# Minibinder design against the Crenobacter chagasin-domain protein

The target is the proteinase inhibitor I42 chagasin domain-containing protein from Crenobacter.

Target sequence: MDIWKPGSLLLLASILAGCASAPPRQEAGAQRTPGAGVVLSEADNGLAVSLAPSQALLVELPAQPSTGYGWSWRMRGSALLEADGEPVFLPEKPGLAGGRGLEQWTLRARTRGQGVLVFEYRRPWEGGVPLRELSFPVRVD

Starting minibinder, the first template: SVAEQPEEIEGMSAEEKVEDLRRAIREMERELERARAEGSEESRREEERLEDSLRGLRAALRHFERYLRFLQRLAQ

A model of the two together, with the target as the first chain:
């Protein structure tokens, strides 16, 4: 059972029905290039990403900051990316405090090479095994 | 008496957590200052331990301060 990002999968299904000109390249795998930023979600875990130098990578991950849990990231292998500012929290239900939402990170490609982008979900004062871990192979060409 | 699960903040608001963290940091900073003033080999190991603990507390403070700012914007 292939689980693409649900919104992306719906778009791909629509493409096959209507415009034969729509290429399947808009599927995830996030093989996106200039002009448009690349957006990753939890559903994209494990998918490879290709970036051009200076290209932005947006990562949106489920979070509930009232619990004390937050996402952090690092590169395994070559250090290719830098954070562009602090993460932002986007609530799922506007106006509802303490609820779930998306923690959004903006990263930017700085160095050509290959590496693995790792995100971990934990309370920042606790060590040990993270509650969740995501990995995205990254190539900057 | 630690809420190890993440679902609810029982009996503690974000404001209360921020205040508690600030207090704990201030106390630990004083302890670090005393250890630095002593300057012994034993106190240098204590300094390292305190610096690691402060790093954790400051990370927690940043997290809850960010969350508190988010809550304050919702109330506006």
């Amino acid at each position: 059972m292939d689980i693409w990002k649900p919104g992306s999968l719906l778009l791909l299904a629509s493409i096959l029905a209507g415009c034969a000109s729509a290429p399947p390249r808009q599927e995830a795998g996030a093989q996106r290039t200039p002009g448009a930023g690349v957006v990753l979600s939890e559903a994209d875990n494990g998918l490879a990403v290709s970036l051009a130098p200076s290209q932005a990578l947006l990562v949106e991950l489920p979070a509930q900051p009232s619990t004390g849990y937050g996402w952090s990231w690092r590169m395994r292998g070559s250090a290719l990316l830098e954070a562009d500012g602090e993460p932002v929290f986007l609530p799922e239900k506007p106006g509802l405090a303490g609820g779930r939402g998306l923690e959004q990170w903006t990263l930017r490609a700085r160095t050509r090479g290959q590496g693995v982008l790792v995100f971990e979900y934990r309370r920042p004062w606790e060590g040990g095994v993270p509650l969740r871990e995501l990995s995205f192979p990254v190539r900057v060409d | 008496s630690v809420a190890e699960q993440p679902e609810e903040i029982e009996g503690m608001s974000a404001e209360e957590k921020v205040e508690d963290l600030r207090r704990a940091i201030r106390e630990m900073e004083r302890e670090l200052e005393r250890a630095r003033a002593e300057g012994s080999e034993e106190s240098r190991r204590e300094e390292e331990r305190l610096e690691d603990s402060l790093r954790g507390l400051r990370a927690a403070l940043r997290h809850f301060e960010r969350y508190l700012r988010f809550l304050q914007r919702l109330a506006q």

All structures and binding outcomes described here were computed from models of the complex, and none has been measured.

## p.Glu7Ala/p.Arg66Ile/p.Leu71Met

This design combined three mutations in the binder, one in helix 1 and two in helix 3. Its predicted effect was negative, and the template stayed as it was. In the template, Arg66 formed a salt bridge with the target's Glu86 and lay against Pro87 in the same loop, while Leu71 touched Ala97. Glu7 had no lasting target contact. The model did not place the altered interface with confidence, so its new contacts could not be read. Ile is uncharged and cannot form a salt bridge, which may have contributed, but the three mutations were not separated.

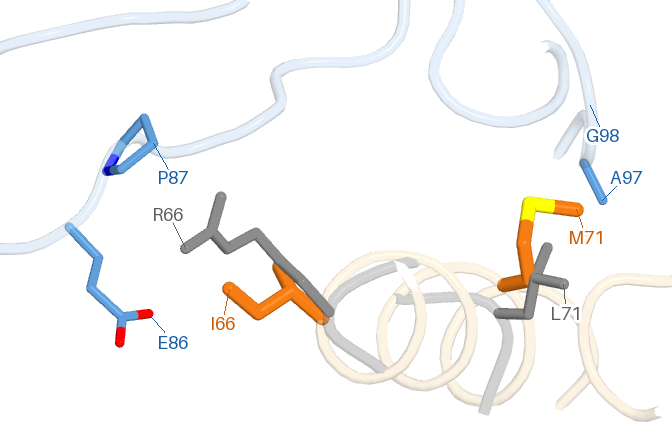
p.Arg66Ile and p.Leu71Met, with old side chains in gray, new ones in orange and the target's Glu86, Pro87, Ala97 and Gly98 in blue; the variant is laid onto the earlier design's pose. In every panel, a dashed line is a polar contact in that particular model; a bond that most other predictions lack is treated as absent in the text.

## p.Leu71Val

Here Leu71, in helix 3 of the binder, was shortened to Val on its own. The predicted effect was neutral, and Leu71 was kept in the template. Leu71 had rested on the target's Ala97; Val71 only grazed it, and the binder shifted slightly in the model. Val is smaller than Leu but still nonpolar, so the contact with Ala97 probably counted for little.

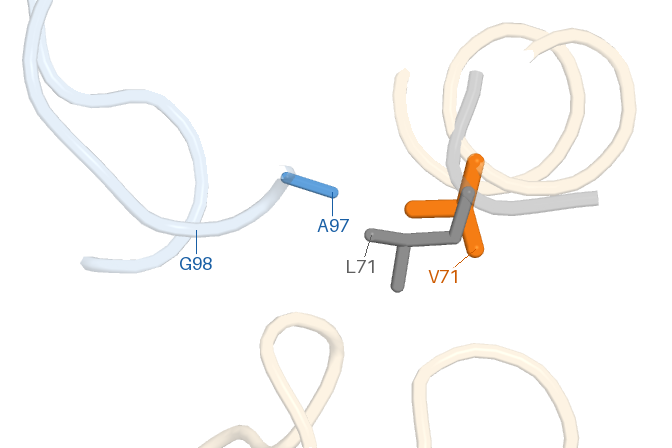
p.Leu71Val beside the target's Ala97 and Gly98.

## p.Pro6Glu

Near the start of helix 1, the binder's Pro6 was replaced by Glu. The design ranked lower than the template, which was left unchanged. Pro6 had no consistent contact with the target, and the model gave no reliable placement for Glu6. The mutation put a negative charge where there had been none, but the contacts do not show why that should have mattered.

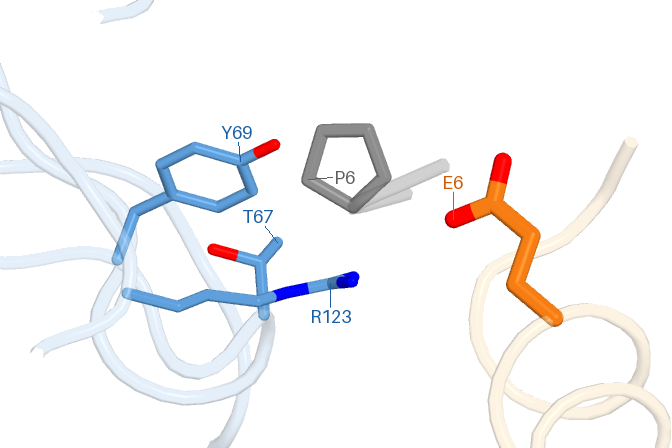
p.Pro6Glu near the target's Thr67, Tyr69 and Arg123, with the variant laid onto the earlier design's pose.

## p.His63Tyr

This mutation exchanged His63, in the middle of the binder's helix 3, for Tyr. The predicted effect was strongly negative, and His63 stayed in the template. His63 had made a hydrogen bond to the backbone of the target's Pro65 and touched Pro65, Gly68 and Tyr69, where a short helix runs into a loop. None of these contacts could be confirmed for Tyr63, because the model was unsure of the pose. Tyr is larger than His, so it may have been too big for this spot.

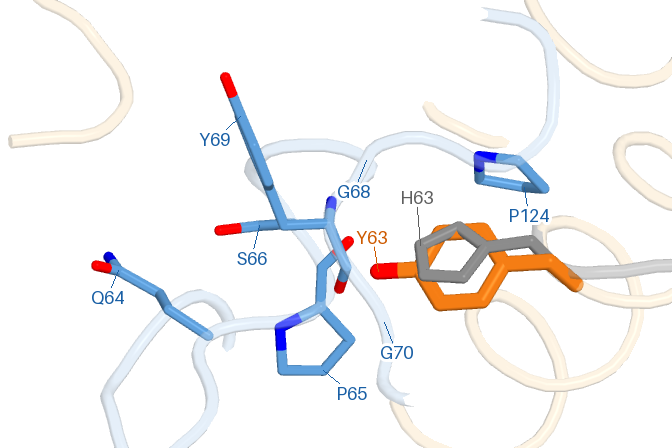
p.His63Tyr near the target's Gln64, Pro65, Ser66, Gly68, Tyr69, Gly70 and Pro124, with the variant laid onto the earlier design's pose.

## p.Phe70Trp

Further along helix 3, the binder's Phe70 became Trp. This design ranked far higher in the predictions and became the new template, so Trp70 was carried forward. Phe70 had touched the target's Phe89 and Pro91, both in strands. Trp70 kept Phe89 and added Pro65, Pro87, Val88 and Glu103, along with a hydrogen bond to the backbone of Pro87. The binder also shifted, and its Leu74 took up contact with Pro91. The larger aromatic side chain of Trp probably helped by covering more of the target's surface.

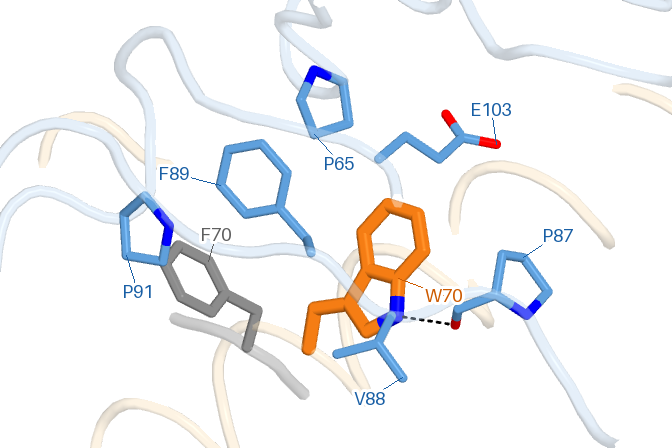
p.Phe70Trp among the target's Pro65, Pro87, Val88, Phe89, Pro91 and Glu103.

## p.Ala60Val

This mutation enlarged Ala60, a small helix 3 residue lying against the target's loop residue Trp125. The design ranked far lower, and Ala60 was retained. Val60 still touched Trp125, but the pose moved: the binder's Phe64 lost Gly68 and its Trp70 lost Glu103. Val is bulkier than Ala, and the extra size may have pushed the helix out of its preferred position.

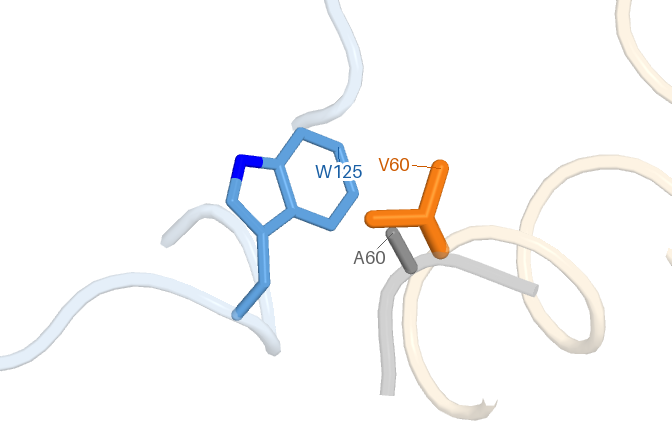
p.Ala60Val against the target's Trp125.

## p.Phe64Val

One helical turn further on, the binder's Phe64 was cut back to Val. The predicted effect was strongly negative, so the template kept Phe64. That residue had rested on two of the target's loop residues, Gly68 and Trp125. With Val64 the model no longer gave a trustworthy pose. Val is smaller than Phe and has no aromatic ring, so it probably left this part of the interface poorly filled.

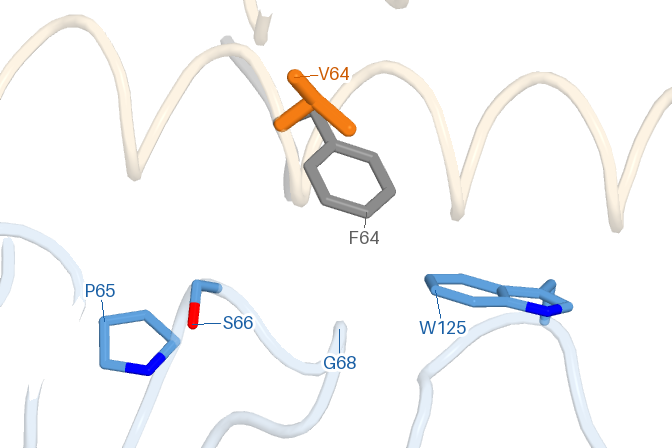
p.Phe64Val near the target's Pro65, Ser66, Gly68 and Trp125, with the variant laid onto the earlier design's pose.

## p.Trp70Tyr

Trp70, already part of the template, was exchanged for Tyr, another aromatic residue. The design ranked far lower, and Trp70 stayed. Trp70 had touched the target's Pro65, Pro87, Val88, Phe89 and Glu103 and bonded to the backbone of Pro87, whereas Tyr70 could not be placed with confidence. Tyr is aromatic and polar but smaller than Trp, which suggests that size mattered at this position.

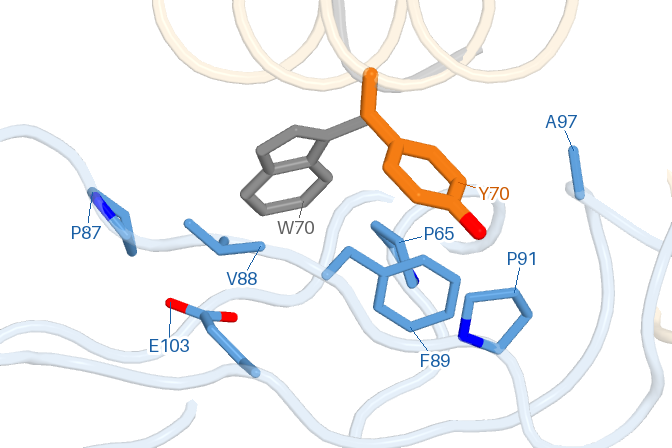
p.Trp70Tyr near the target's Pro65, Pro87, Val88, Phe89, Pro91, Ala97 and Glu103, with the variant laid onto the earlier design's pose.

## p.Glu7Asn/p.Leu71Phe/p.Leu74Tyr

Three binder mutations were made together, one in helix 1 and two near the end of helix 3. Their combined predicted effect was negative, and none was carried forward. Phe71 stayed on the target's Ala97, as Leu71 had been. Tyr74 kept Pro91 and gained Phe89 but gave up Ala97. Asn7 lost the slight contact Glu7 had made with Gly98. The pose shifted, yet these modest changes do not explain the lower rank, nor do they show which mutation was responsible.

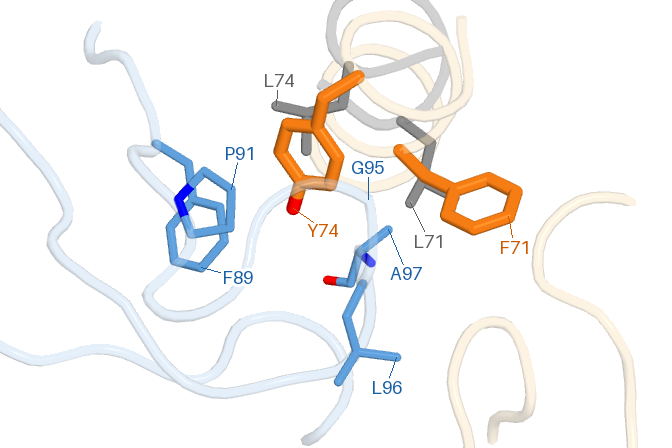
p.Leu74Tyr and p.Leu71Phe near the target's Phe89, Pro91, Gly95, Leu96 and Ala97.

## p.Pro6Met

Position 6, in helix 1 of the binder, was changed again, this time from Pro to Met. The predicted effect was positive, and Met6 entered the template. Pro6 had made no steady contact, whereas Met6 lay against the target's Trp125. The pose shifted, and the binder's Val2 reached Trp125 as well. Met is flexible and nonpolar, which probably suited it to the large aromatic surface of Trp125.

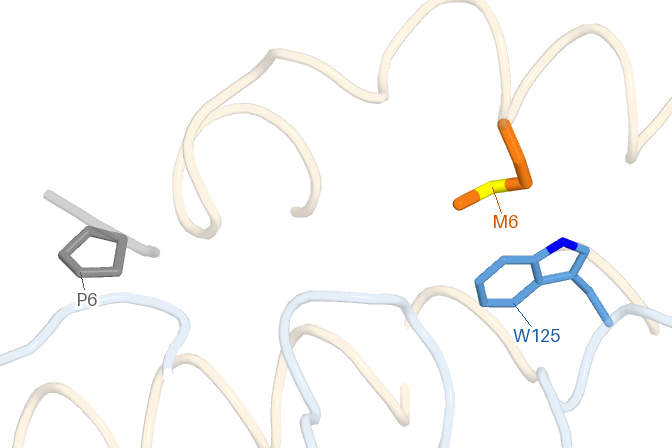
p.Pro6Met beside the target's Trp125, with the old binder laid onto the new pose.

## p.Glu41Pro

This mutation replaced Glu41, at the beginning of helix 3, with Pro. The predicted effect was neutral, and Glu41 remained in the template. Neither residue had a steady contact with the target, which fits the lack of any clear change.

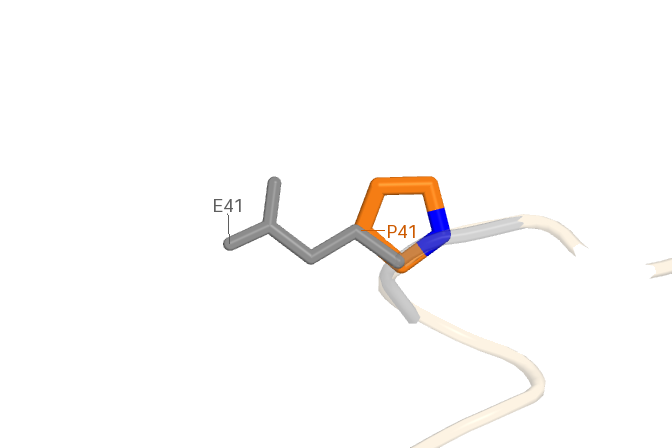
p.Glu41Pro, with the old binder laid onto the new pose and no target residue close enough to be drawn.

## p.Ala60Tyr

Ala60 was tested once more, now with the much larger Tyr. The design ranked far lower, so Ala60 was again retained. Ala60 had touched the target's Trp125, but no dependable pose was found for Tyr60. An aromatic residue might seem a natural partner for Trp125, yet Tyr was probably too large to fit here.

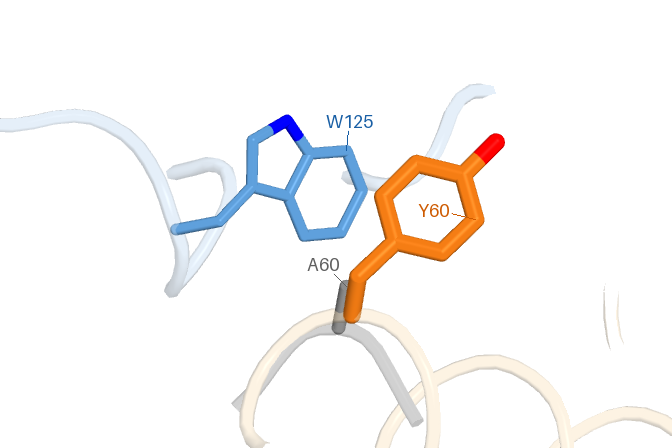
p.Ala60Tyr near the target's Trp125.

## p.Leu74Arg

Near the end of helix 3, the binder's Leu74 was changed to Arg. The predicted effect was strongly negative, and the template kept Leu74. Leu74 had rested on the target's strand residue Pro91; Arg74 lay against Pro94 instead. Arg is long and positively charged, so it was probably a poor replacement for a nonpolar residue in contact with Pro.

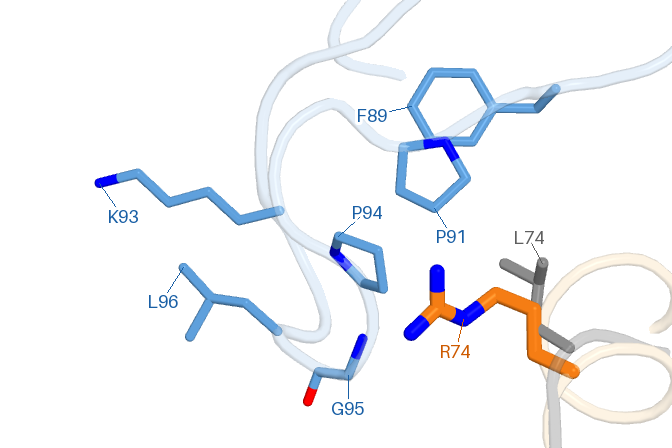
p.Leu74Arg near the target's Phe89, Pro91, Lys93, Pro94, Gly95 and Leu96.

## p.Phe64Met

Phe64 was replaced by Met, which is nonpolar but not aromatic. This design ranked far lower, and Phe64 stayed. Met64 had no steady contact with the target, so Gly68 and Trp125 were both lost at this position. The pose shifted, and other binder residues gained contacts: His63 bonded to the backbone of Gly68 and touched Trp125, and Leu71 reached Ala97. These gains did not make up for the loss, perhaps because Met has no aromatic ring.

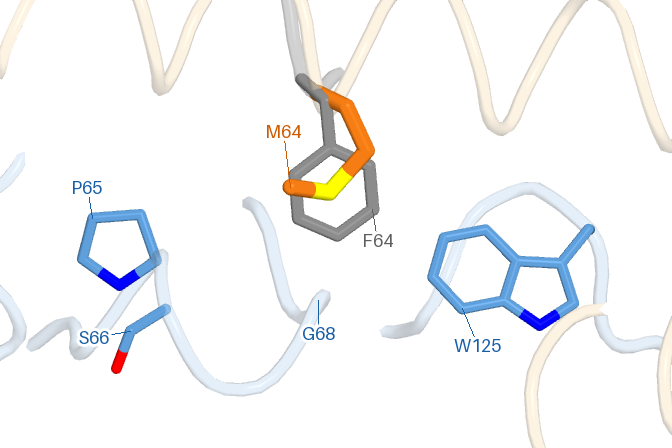
p.Phe64Met near the target's Pro65, Ser66, Gly68 and Trp125.

## p.Tyr67Met

In helix 3 of the binder, Tyr67 was changed to Met. The predicted effect was neutral, and Tyr67 was kept. Met67 still covered the target's Pro65 and Ser66, but the hydrogen bond from Tyr67 to the backbone of Gly98 was gone. Elsewhere, Leu71 gained Ala97 and Phe64 lost Gly68. Met cannot replace the hydrogen bond but is nonpolar and fairly large, so the retained packing may have been enough.

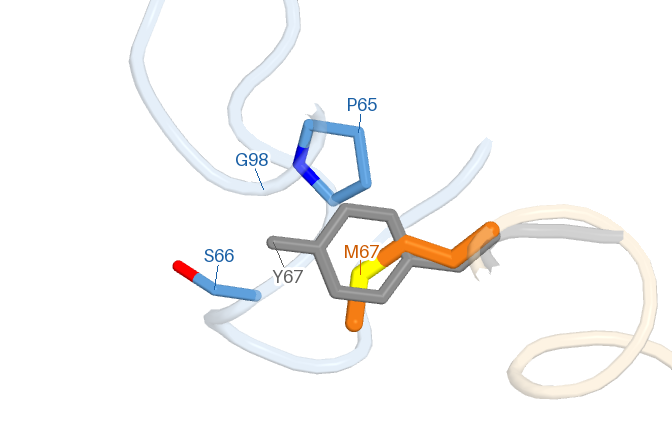
p.Tyr67Met near the target's Pro65, Ser66 and Gly98.

## p.Ala60Lys

This time Ala60 became Lys, a long and charged residue. The design ranked lower than the template, which kept Ala60. Lys60 stayed on the target's Trp125, and the binder's Ala59 and His63 also came into contact with it. In exchange, Val2 and Met6 lost Trp125, and Phe64 lost Gly68. The larger side chain may have displaced neighbors that had shared the Trp125 surface.

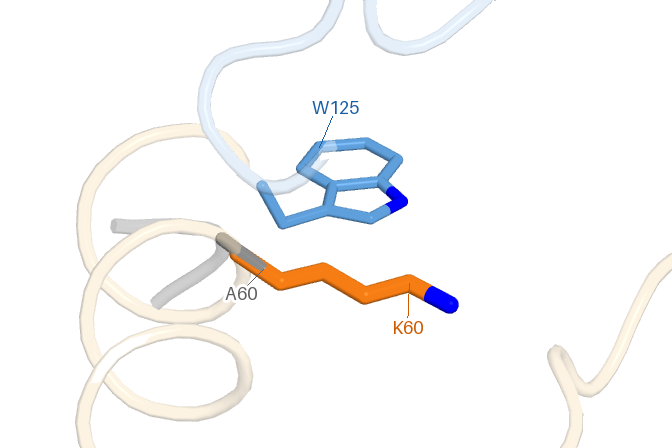
p.Ala60Lys against the target's Trp125.

## p.Ala24Arg/p.Gly56Gln/p.Phe64Trp

This design joined a mutation in helix 2 of the binder to two in helix 3. The predicted effect was positive, and all three were carried forward. Arg24 had no steady target contact, just like Ala24. Gln56 rested on the target's Trp125, which Gly56 had barely reached. Trp64 kept Gly68 and Trp125 and added Ser66. The larger side chains at positions 56 and 64 may have helped by covering more of the target, but the mutations were not tested separately.

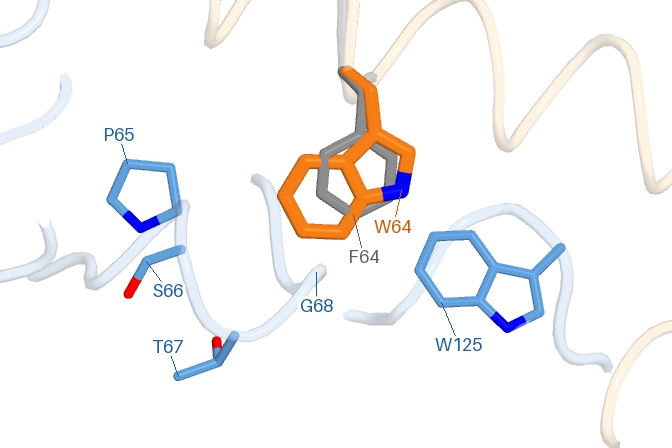
p.Phe64Trp near the target's Pro65, Ser66, Thr67, Gly68 and Trp125, with the old binder laid onto the new pose.

## Final design

The last template was the best design overall. It carried p.Pro6Met/p.Ala24Arg/p.Gly56Gln/p.Phe64Trp/p.Phe70Trp and was predicted to rank far higher than the starting minibinder.

Final minibinder: SVAEQMEEIEGMSAEEKVEDLRRRIREMERELERARAEGSEESRREEERLEDSLRQLRAALRHWERYLRWLQRLAQ

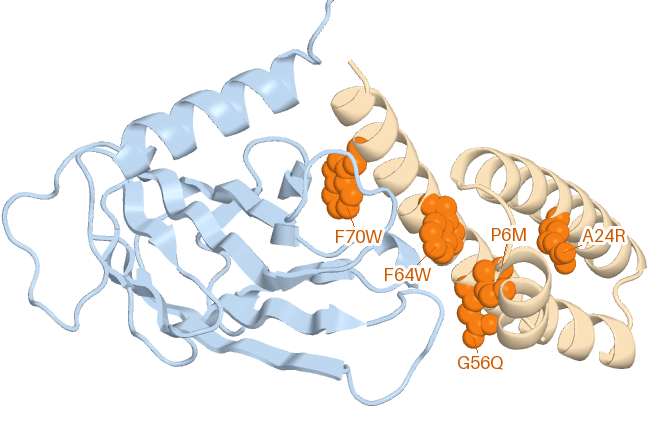
The whole final complex, with the target in pale blue, the binder in pale orange and the side chains that differ from the start as orange spheres.

## What this target wants from a binder

The predictions favored a binder whose third helix carried most of the interface, with helix 1 adding nonpolar contacts to the target's Trp125. The clearest preference was for Trp at position 70, where it met Pro65, Pro87, Val88, Phe89 and Glu103; both Phe and Tyr ranked far lower there.

Position 64 called for a large aromatic residue against Gly68 and Trp125. Val and Met ranked far lower than Phe, while Trp was favored only alongside two other mutations. Position 60 needed to stay small: Val, Tyr and Lys all ranked lower than Ala, even when contact with Trp125 survived. At position 6, nonpolar Met was favored over Pro, and charged Glu was not.

His63 was best kept, although Tyr was the only alternative tried. Leu74 suited the nonpolar surface at Pro91, and Arg should be avoided there; Tyr was tested only in a combination that ranked lower. Positions 67 and 71 were more forgiving, since Met and Val, respectively, changed little when tested alone.

Some questions stayed open. In the final model, Arg69 formed the salt bridge with Glu86 while Arg66 rested on Pro87, so a positive charge near Glu86 looks sensible, but no mutation tested it alone. The separate contributions of Arg24 and Gln56 are also unknown.